# Fitting a helical minibinder to a VOC domain

The chemical problem at this site is to cover hydrophobic side chains on a set of β-strands while accommodating the polar groups and exposed backbone around them. The target is a VOC domain-containing protein from Ktedonobacterales, and the binder is a 65-residue miniprotein that meets it with two helices.

Target sequence: MKGPIQNHLMSVFIHVTDIQRSSQWYNELLSVAPGGPLTHEGTIYDVPMGREHSPFLTLDANITLNQPDGRHPQLMFETTDIQAAHDFLMARNIERIGAIEDIGSMYILAFKDPDGNVLLVGQKKDERE

Starting binder: SSERGRELLEGMKAYAAQMMEILAGAIAQLEAEGDDPELLAMYQEKYAGYQEMYEMTEALLDAMN

Structure prediction before any mutation:
Amino acid sequence: MKGPIQNHLMSVFIHVTDIQRSSQWYNELLSVAPGGPLTHEGTIYDVPMGREHSPFLTLDANITLNQPDGRHPQLMFETTDIQAAHDFLMARNIERIGAIEDIGSMYILAFKDPDGNVLLVGQKKDERE
Amino acid sequence: SSERGRELLEGMKAYAAQMMEILAGAIAQLEAEGDDPELLAMYQEKYAGYQEMYEMTEALLDAMN
């Protein structure tokens, strides 16, 4: 049985203040080629996601939606090697929040995007046996 | 530590719930106005994404107990 986190994001928003900066940042974070054009008068960018049926991660520069309070994690990306992910983030001077945490079924690590949005990256542990 | 990991997951679950509430309000407004069906469909898709994230995060938290 797979763990509870699937490598299938539905579509989620991340609010950003500079769509050009953030689209480049997320493309580099995820090692993807630039996606399609900006939409909605240059305020929306859909980050290319890698799986068949993958939802989009949508960067949204509009300020018409309220944002939640606090700096809670907004979404989780997947990695097969959490230490390599940590080292990748460190090499790019990306601010990490705390250490790699062991939650039983996964290792997780928190970090920030250029606007201070908190993100997680997680490694599923091997099958229990 | 597992305590900090739990706090991160509780925060993510709370964020998803807040986003569903915000999107539900925006969806209701767009439905009432009827003038941007593409944006309405996009917000409905985002709502479903946060609902799945909430459920998945809840399952992770349950597994920690």

Structures and binding effects alike are computed, not measured, and may be mistaken. Each step makes substitutions in the incumbent, the best design so far.

## Helix 2 and the target's early strand

The first step puts threonine in place of binder Lys46, which basically pushes predicted binding upward. The lysine lies against target Ser11, Val12, Phe13 and Thr58, hydrogen bonding to the last, while threonine keeps only Val12 and Phe13. These contacts do not explain the gain, but the Thr46 design becomes the incumbent.

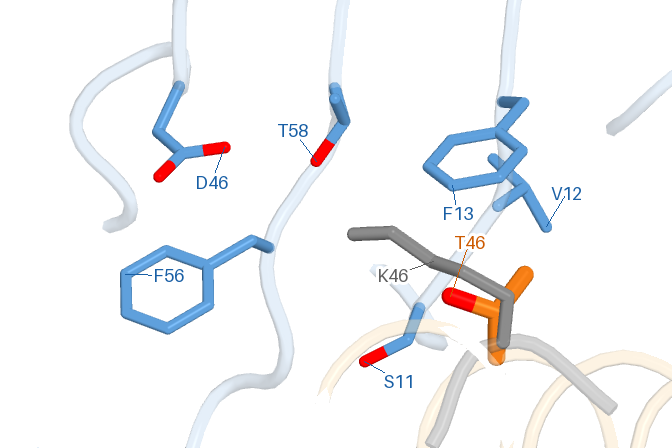
Threonine (orange) replaces binder Lys46 (gray), with target residues including Ser11, Val12, Phe13 and Thr58 in blue. These views use one predicted model apiece and draw its polar contacts as dashes; the text follows the consensus of the predictions, so the two can differ.

Introducing lysine in place of binder Tyr50 and glutamine in place of Met53 is predicted to lower binding sharply. Tyr50 covers target Val12 and hydrogen bonds to the Phe13 backbone, while Met53 rests on target Gln74 and Leu75. Both replacements instead hydrogen bond to the Gln74 backbone, probably poor compensation for the lost nonpolar packing. The incumbent stays.

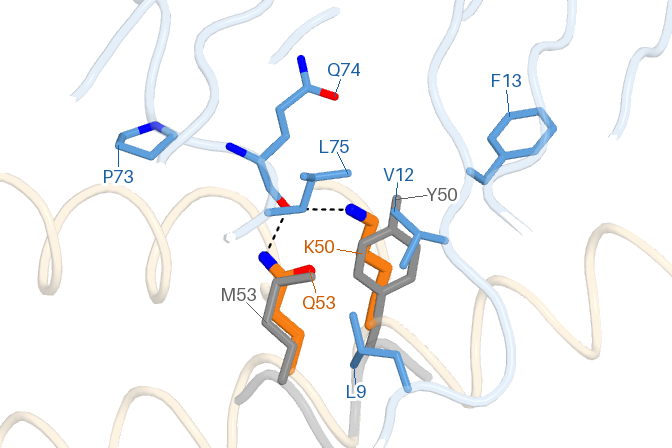
Lysine and glutamine replace binder Tyr50 and Met53 near target Val12, Phe13, Gln74 and Leu75.

## The helix ends and the interface rim

Once asparagine is in place of Ser1 and methionine in place of Leu9, the design becomes a much weaker binder in the model. Asn1 grazes target Asp102 and Ile103, where the incumbent's serine has no lasting contact. On helix 1, position 9 trades target Ile108 for Ile103. Leucine may fit this patch better, though the two effects cannot be separated. Neither change is kept.

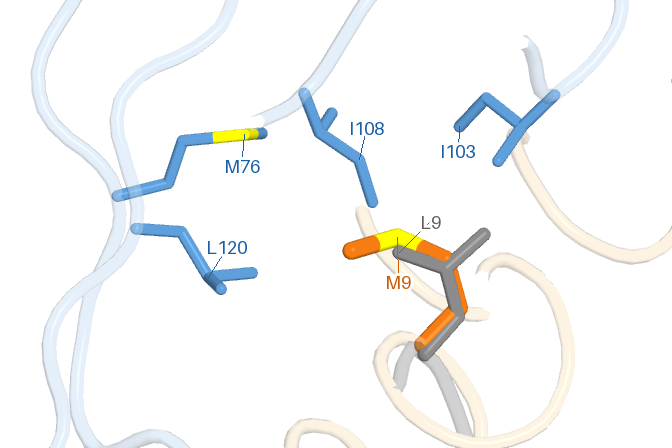
Methionine replaces binder Leu9 near target Ile103 and Ile108.

When the incumbent takes glutamate in place of Gly11, phenylalanine in place of Leu39 and lysine in place of Leu60, predicted binding declines steeply. Beforehand, Gly11 skims target His72 and Pro73, Leu39 meets target His40, and Leu60 covers target Met106. The variant cannot be placed reliably and is dropped. A charge against Met106 could be costly, but so could either of the other changes.

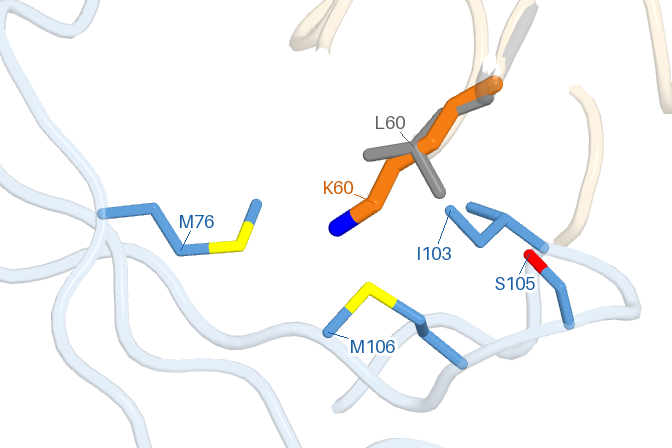
Lysine replaces binder Leu60 near target Ile103 and Met106, with the variant overlaid on the incumbent's pose.

The mutant with leucine in place of binder Ala26 should bind less avidly than the incumbent, according to the calculation. Either side chain only brushes target Leu65, and binder Ile22, a turn away on helix 1, loses its hold on that residue. The extra bulk seems to disturb a neighbour without adding anything, so alanine remains.

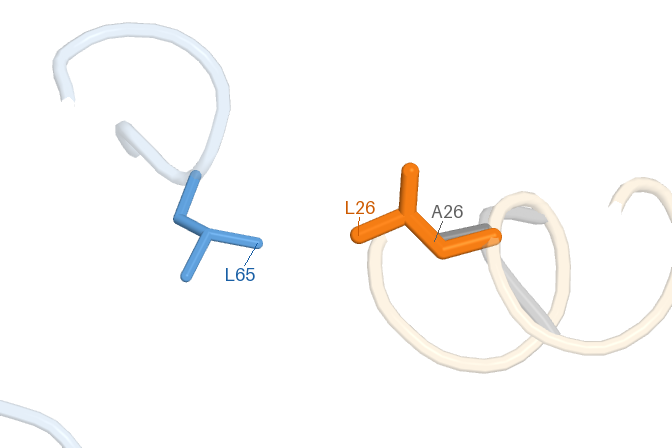
Leucine replaces binder Ala26 beside target Leu65.

## The start of helix 1

Histidine in place of binder Gly5 pushes predicted binding far downward. The glycine lies just within reach of target Glu101, Ile103 and Ile108, and with histidine no trustworthy bound arrangement emerges. The helix may pass too close here to admit a ring, and the substitution is discarded.

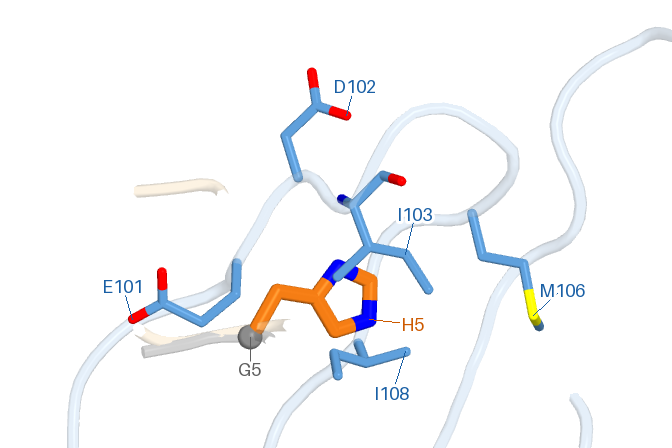
Histidine replaces binder Gly5 near target Glu101, Ile103 and Ile108, with the variant overlaid on the incumbent's pose.

Introducing alanine in place of the same Gly5 is also expected to lower binding greatly. Again the binder's position becomes uncertain. Alanine ordinarily stabilizes a helix relative to glycine, so the likely explanation is steric: there may be no room for even a methyl group against this part of the target. Gly5 stays.

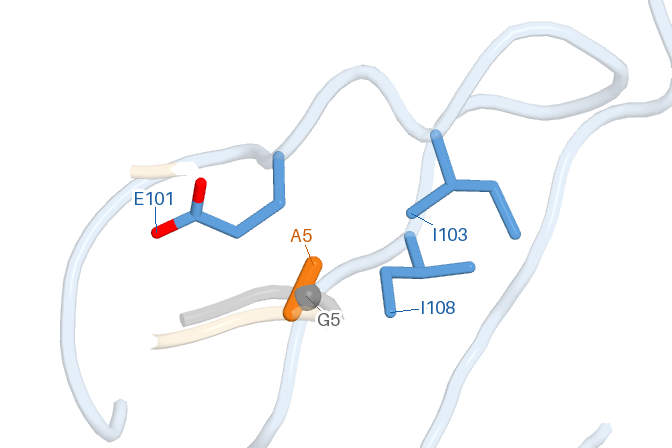
Alanine replaces binder Gly5 beside target Glu101, Ile103 and Ile108.

## Helix 2 and the target's methionines

Once glutamate is in place of Ala14 and tryptophan in place of Met56, the design is predicted to become a tighter binder. Neither old residue touches the target consistently in the incumbent. Glu14 now lies against target His72, as does binder Tyr15, and Trp56 reaches target Met76 and Met106. A broad indole suits flexible, polarizable methionines, although either substitution could supply the gain. Both pass into the new incumbent.

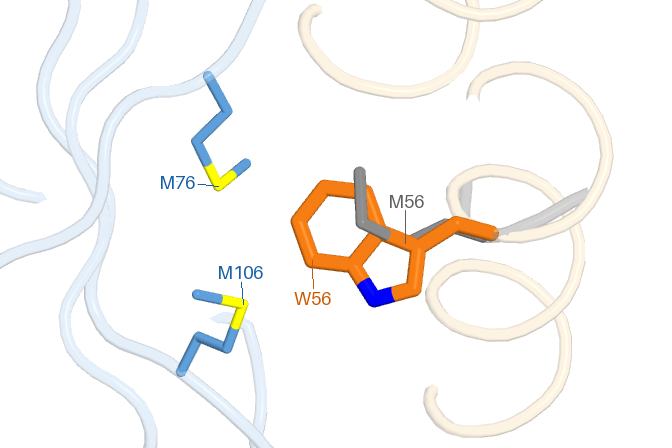
Tryptophan replaces binder Met56 beside target Met76 and Met106.

When lysine is introduced in place of binder Glu58, computed binding holds about steady. Neither side chain has a stable partner on the target, which probably explains why reversing the charge matters so little. The incumbent is unchanged.

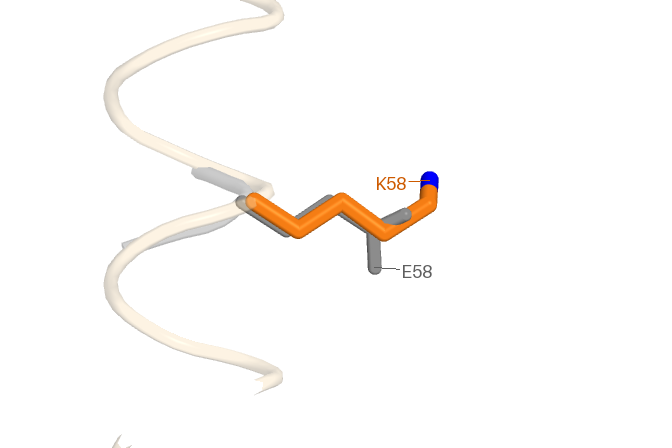
Lysine replaces binder Glu58, with no target residue close enough to draw.

The mutant with lysine in place of binder Thr46, glutamate in place of Ala48 and lysine in place of Glu58 is expected to bind more avidly than the incumbent. The restored Lys46 lies along target Ser11, Val12 and Phe13, hydrogen bonding to Ser11, Thr58 and the backbones of Val12 and Phe56. Glu48 gives up alanine's faint contact with target Met10, and Lys58 remains unengaged. Elsewhere, binder Glu45 gains packing and a hydrogen bond with target Ser11, and Trp56 reaches Met10, while binder Tyr43 loses a hydrogen bond to target Thr64.

All three substitutions are carried forward. Lysine has a richer polar network here than in the starting design, where threonine is preferred, so its value may depend on its surroundings. This step does not isolate its contribution.

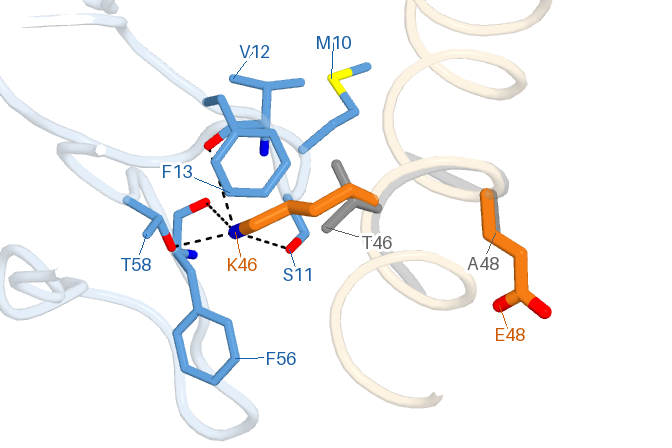
Lysine and glutamate replace binder Thr46 and Ala48 near target Met10, Ser11, Val12, Phe56 and Thr58.

## The loop from target Leu65 to Leu75 and the adjoining strands

Phenylalanine in place of binder Leu23, with glutamine in place of Met53, basically pushes modelled binding downward. Phe23 keeps target Leu65 and adds Phe13, but Gln53 exchanges packing against target Val12, Gln74 and Leu75 for a hydrogen bond to the Gln74 backbone. Binder Leu39 and Met42 pick up target His40 and Ile44, respectively, while binder Ile22 loses Leu65 and Glu45 loses its bond to Ser11. The pair is rejected. Both variants containing Gln53 fare worse, suggesting a need for a nonpolar side chain, though neither tests it alone.

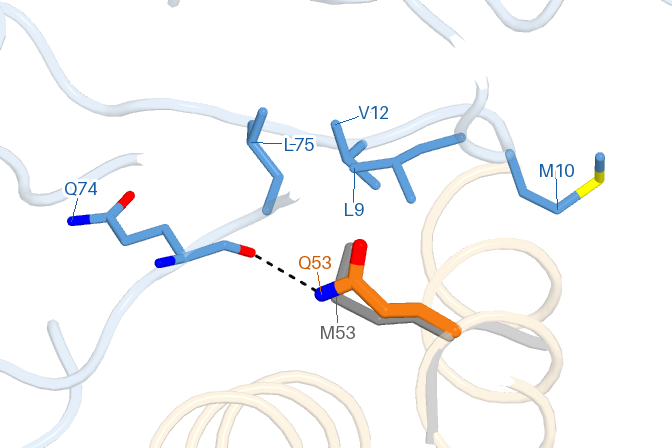
Glutamine replaces binder Met53 near target Val12, Gln74 and Leu75.

Introducing alanine in place of binder Leu8, leucine in place of Met42 and isoleucine in place of Glu52 is predicted to lower binding severely. Leu8 nestles among target Pro73, Ile108, Ala110 and Leu120, whereas Met42 meets target Phe13 and Glu52 only grazes target Met10. The variant has no dependable docking and is set aside. Emptying the Leu8 pocket is a plausible but unproven cause.

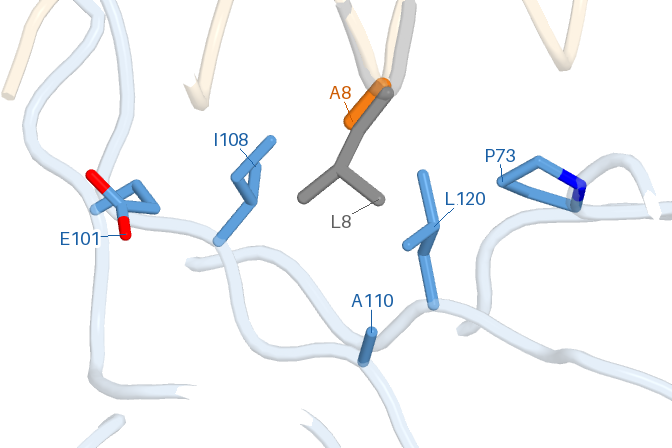
Alanine replaces binder Leu8 near target Pro73, Ile108, Ala110 and Leu120, with the variant overlaid on the incumbent's pose.

Once tyrosine is in place of Leu9, the design becomes a far weaker binder by prediction. Leucine sits against target Ile103 and Ile108, while the tyrosine variant yields no convincing complex. A long, rigid ring ending in a hydroxyl probably fits this aliphatic patch poorly. Leucine is retained.

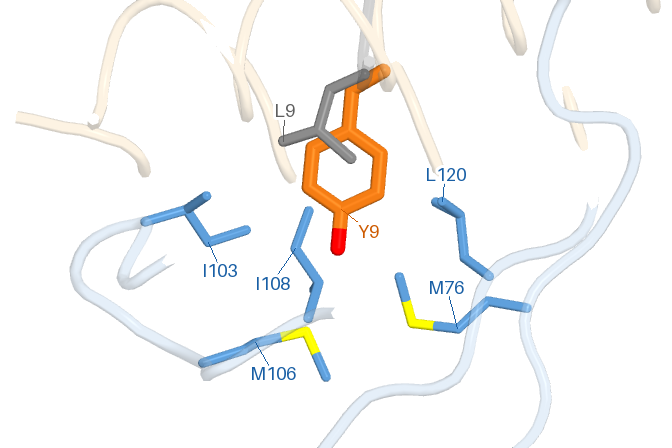
Tyrosine replaces binder Leu9 near target Ile103, Met106 and Ile108.

When the incumbent receives glutamine in place of Met12 and leucine in place of Lys46, modelled binding declines heavily. Met12 spans target Pro73, Gln74, Leu75, Met76 and Leu120, of which glutamine keeps only Pro73 and Leu75. Leu46 preserves lysine's packing but cannot make its hydrogen bonds, and binder Tyr43 slips off target Phe13. Lost hydrophobic burial and lost polar pairing may both contribute, and neither substitution survives.

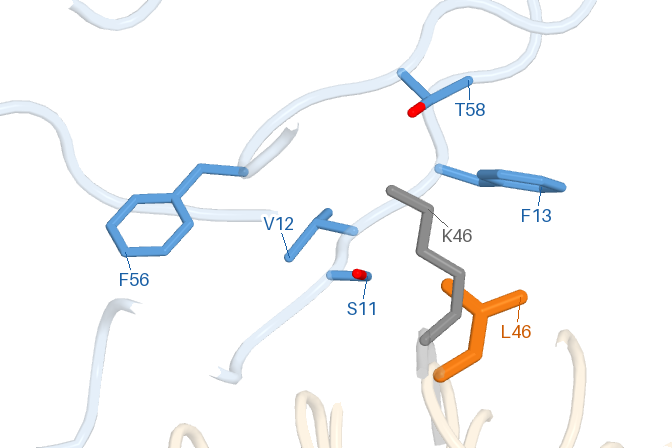
Leucine replaces binder Lys46 near target Ser11, Val12, Phe13 and Thr58.

## Around target Glu101 and Ile108

The mutant with lysine in place of binder Arg4 is expected to bind much as the incumbent does. Both side chains lean from helix 1 onto target Glu101, so either long cation appears to serve. The incumbent keeps arginine.

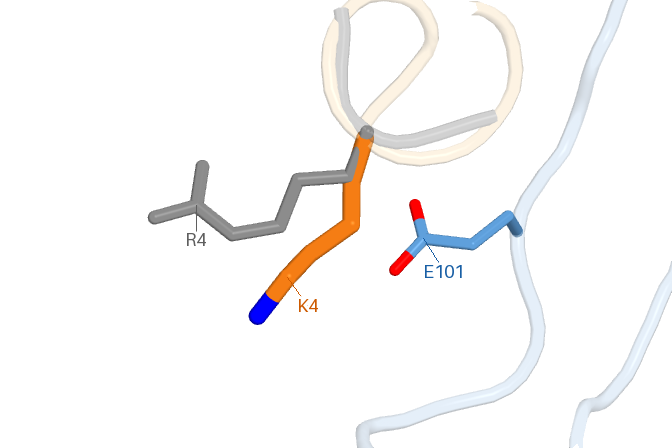
Lysine replaces binder Arg4 beside target Glu101.

Phenylalanine in place of binder Leu8, histidine in place of Leu39 and aspartate in place of Glu52 together push predicted binding far downward. Leu8 occupies the pocket around target Ile108, while Leu39 and Glu52 make only glancing contact with target His40 and Met10. The model cannot settle on a placement for the variant, which is discarded. Phenylalanine may overfill the pocket, but the accompanying changes prevent a firm assignment.

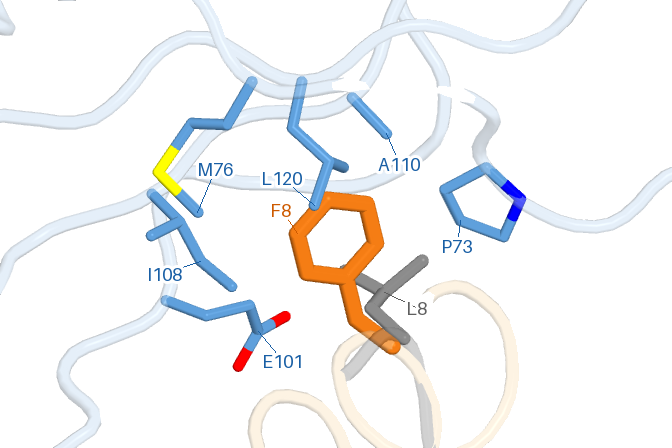
Phenylalanine replaces binder Leu8 near target Pro73, Ile108, Ala110 and Leu120, with the variant overlaid on the incumbent's pose.

## The whole interface

The best design is the incumbent from the tenth step, predicted to bind far better than the starting binder. It carries Glu14, Glu48, Trp56 and Lys58, with position 46 back at its original lysine.

Final binder: SSERGRELLEGMKEYAAQMMEILAGAIAQLEAEGDDPELLAMYQEKYEGYQEMYEWTKALLDAMN

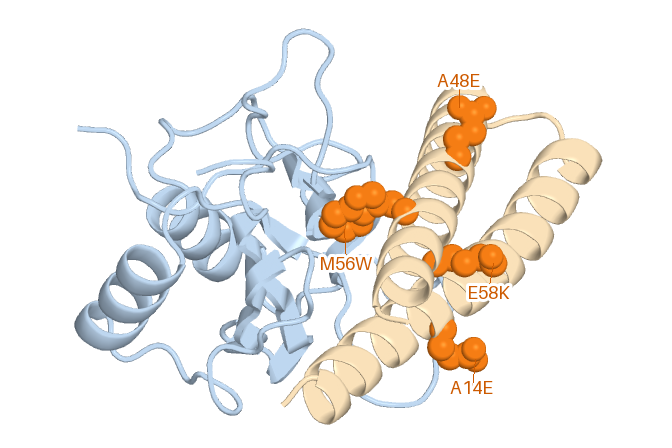
The final complex has the target in pale blue, the binder in pale orange and the side chains that differ from the start as orange spheres.

On binder helix 1, the predictions favor a closely fitted nonpolar face: glycine at 5, leucines at 8 and 9 against the patch around target Ile108, and methionine at 12 across target Pro73 to Met76. Single substitutions support Gly5 and Leu9, while the case for Leu8 and Met12 rests on combined changes. Binder Glu14, Tyr15 and Ile22 extend the contact along the target's loop, and position 4 accepts arginine or lysine.

On binder helix 2, they favor tyrosine at 50, a nonpolar chain at 53, a large aromatic at 56 against the target's methionines, and leucine at 60, all judged from combined changes. Position 46 appears to suit a side chain that offers both packing and polarity, with lysine or threonine preferred according to context. The predictions argue against adding a side chain at 5, putting tyrosine at 9, enlarging Ala26, resizing Leu8, or trading hydrophobic packing for an isolated hydrogen bond.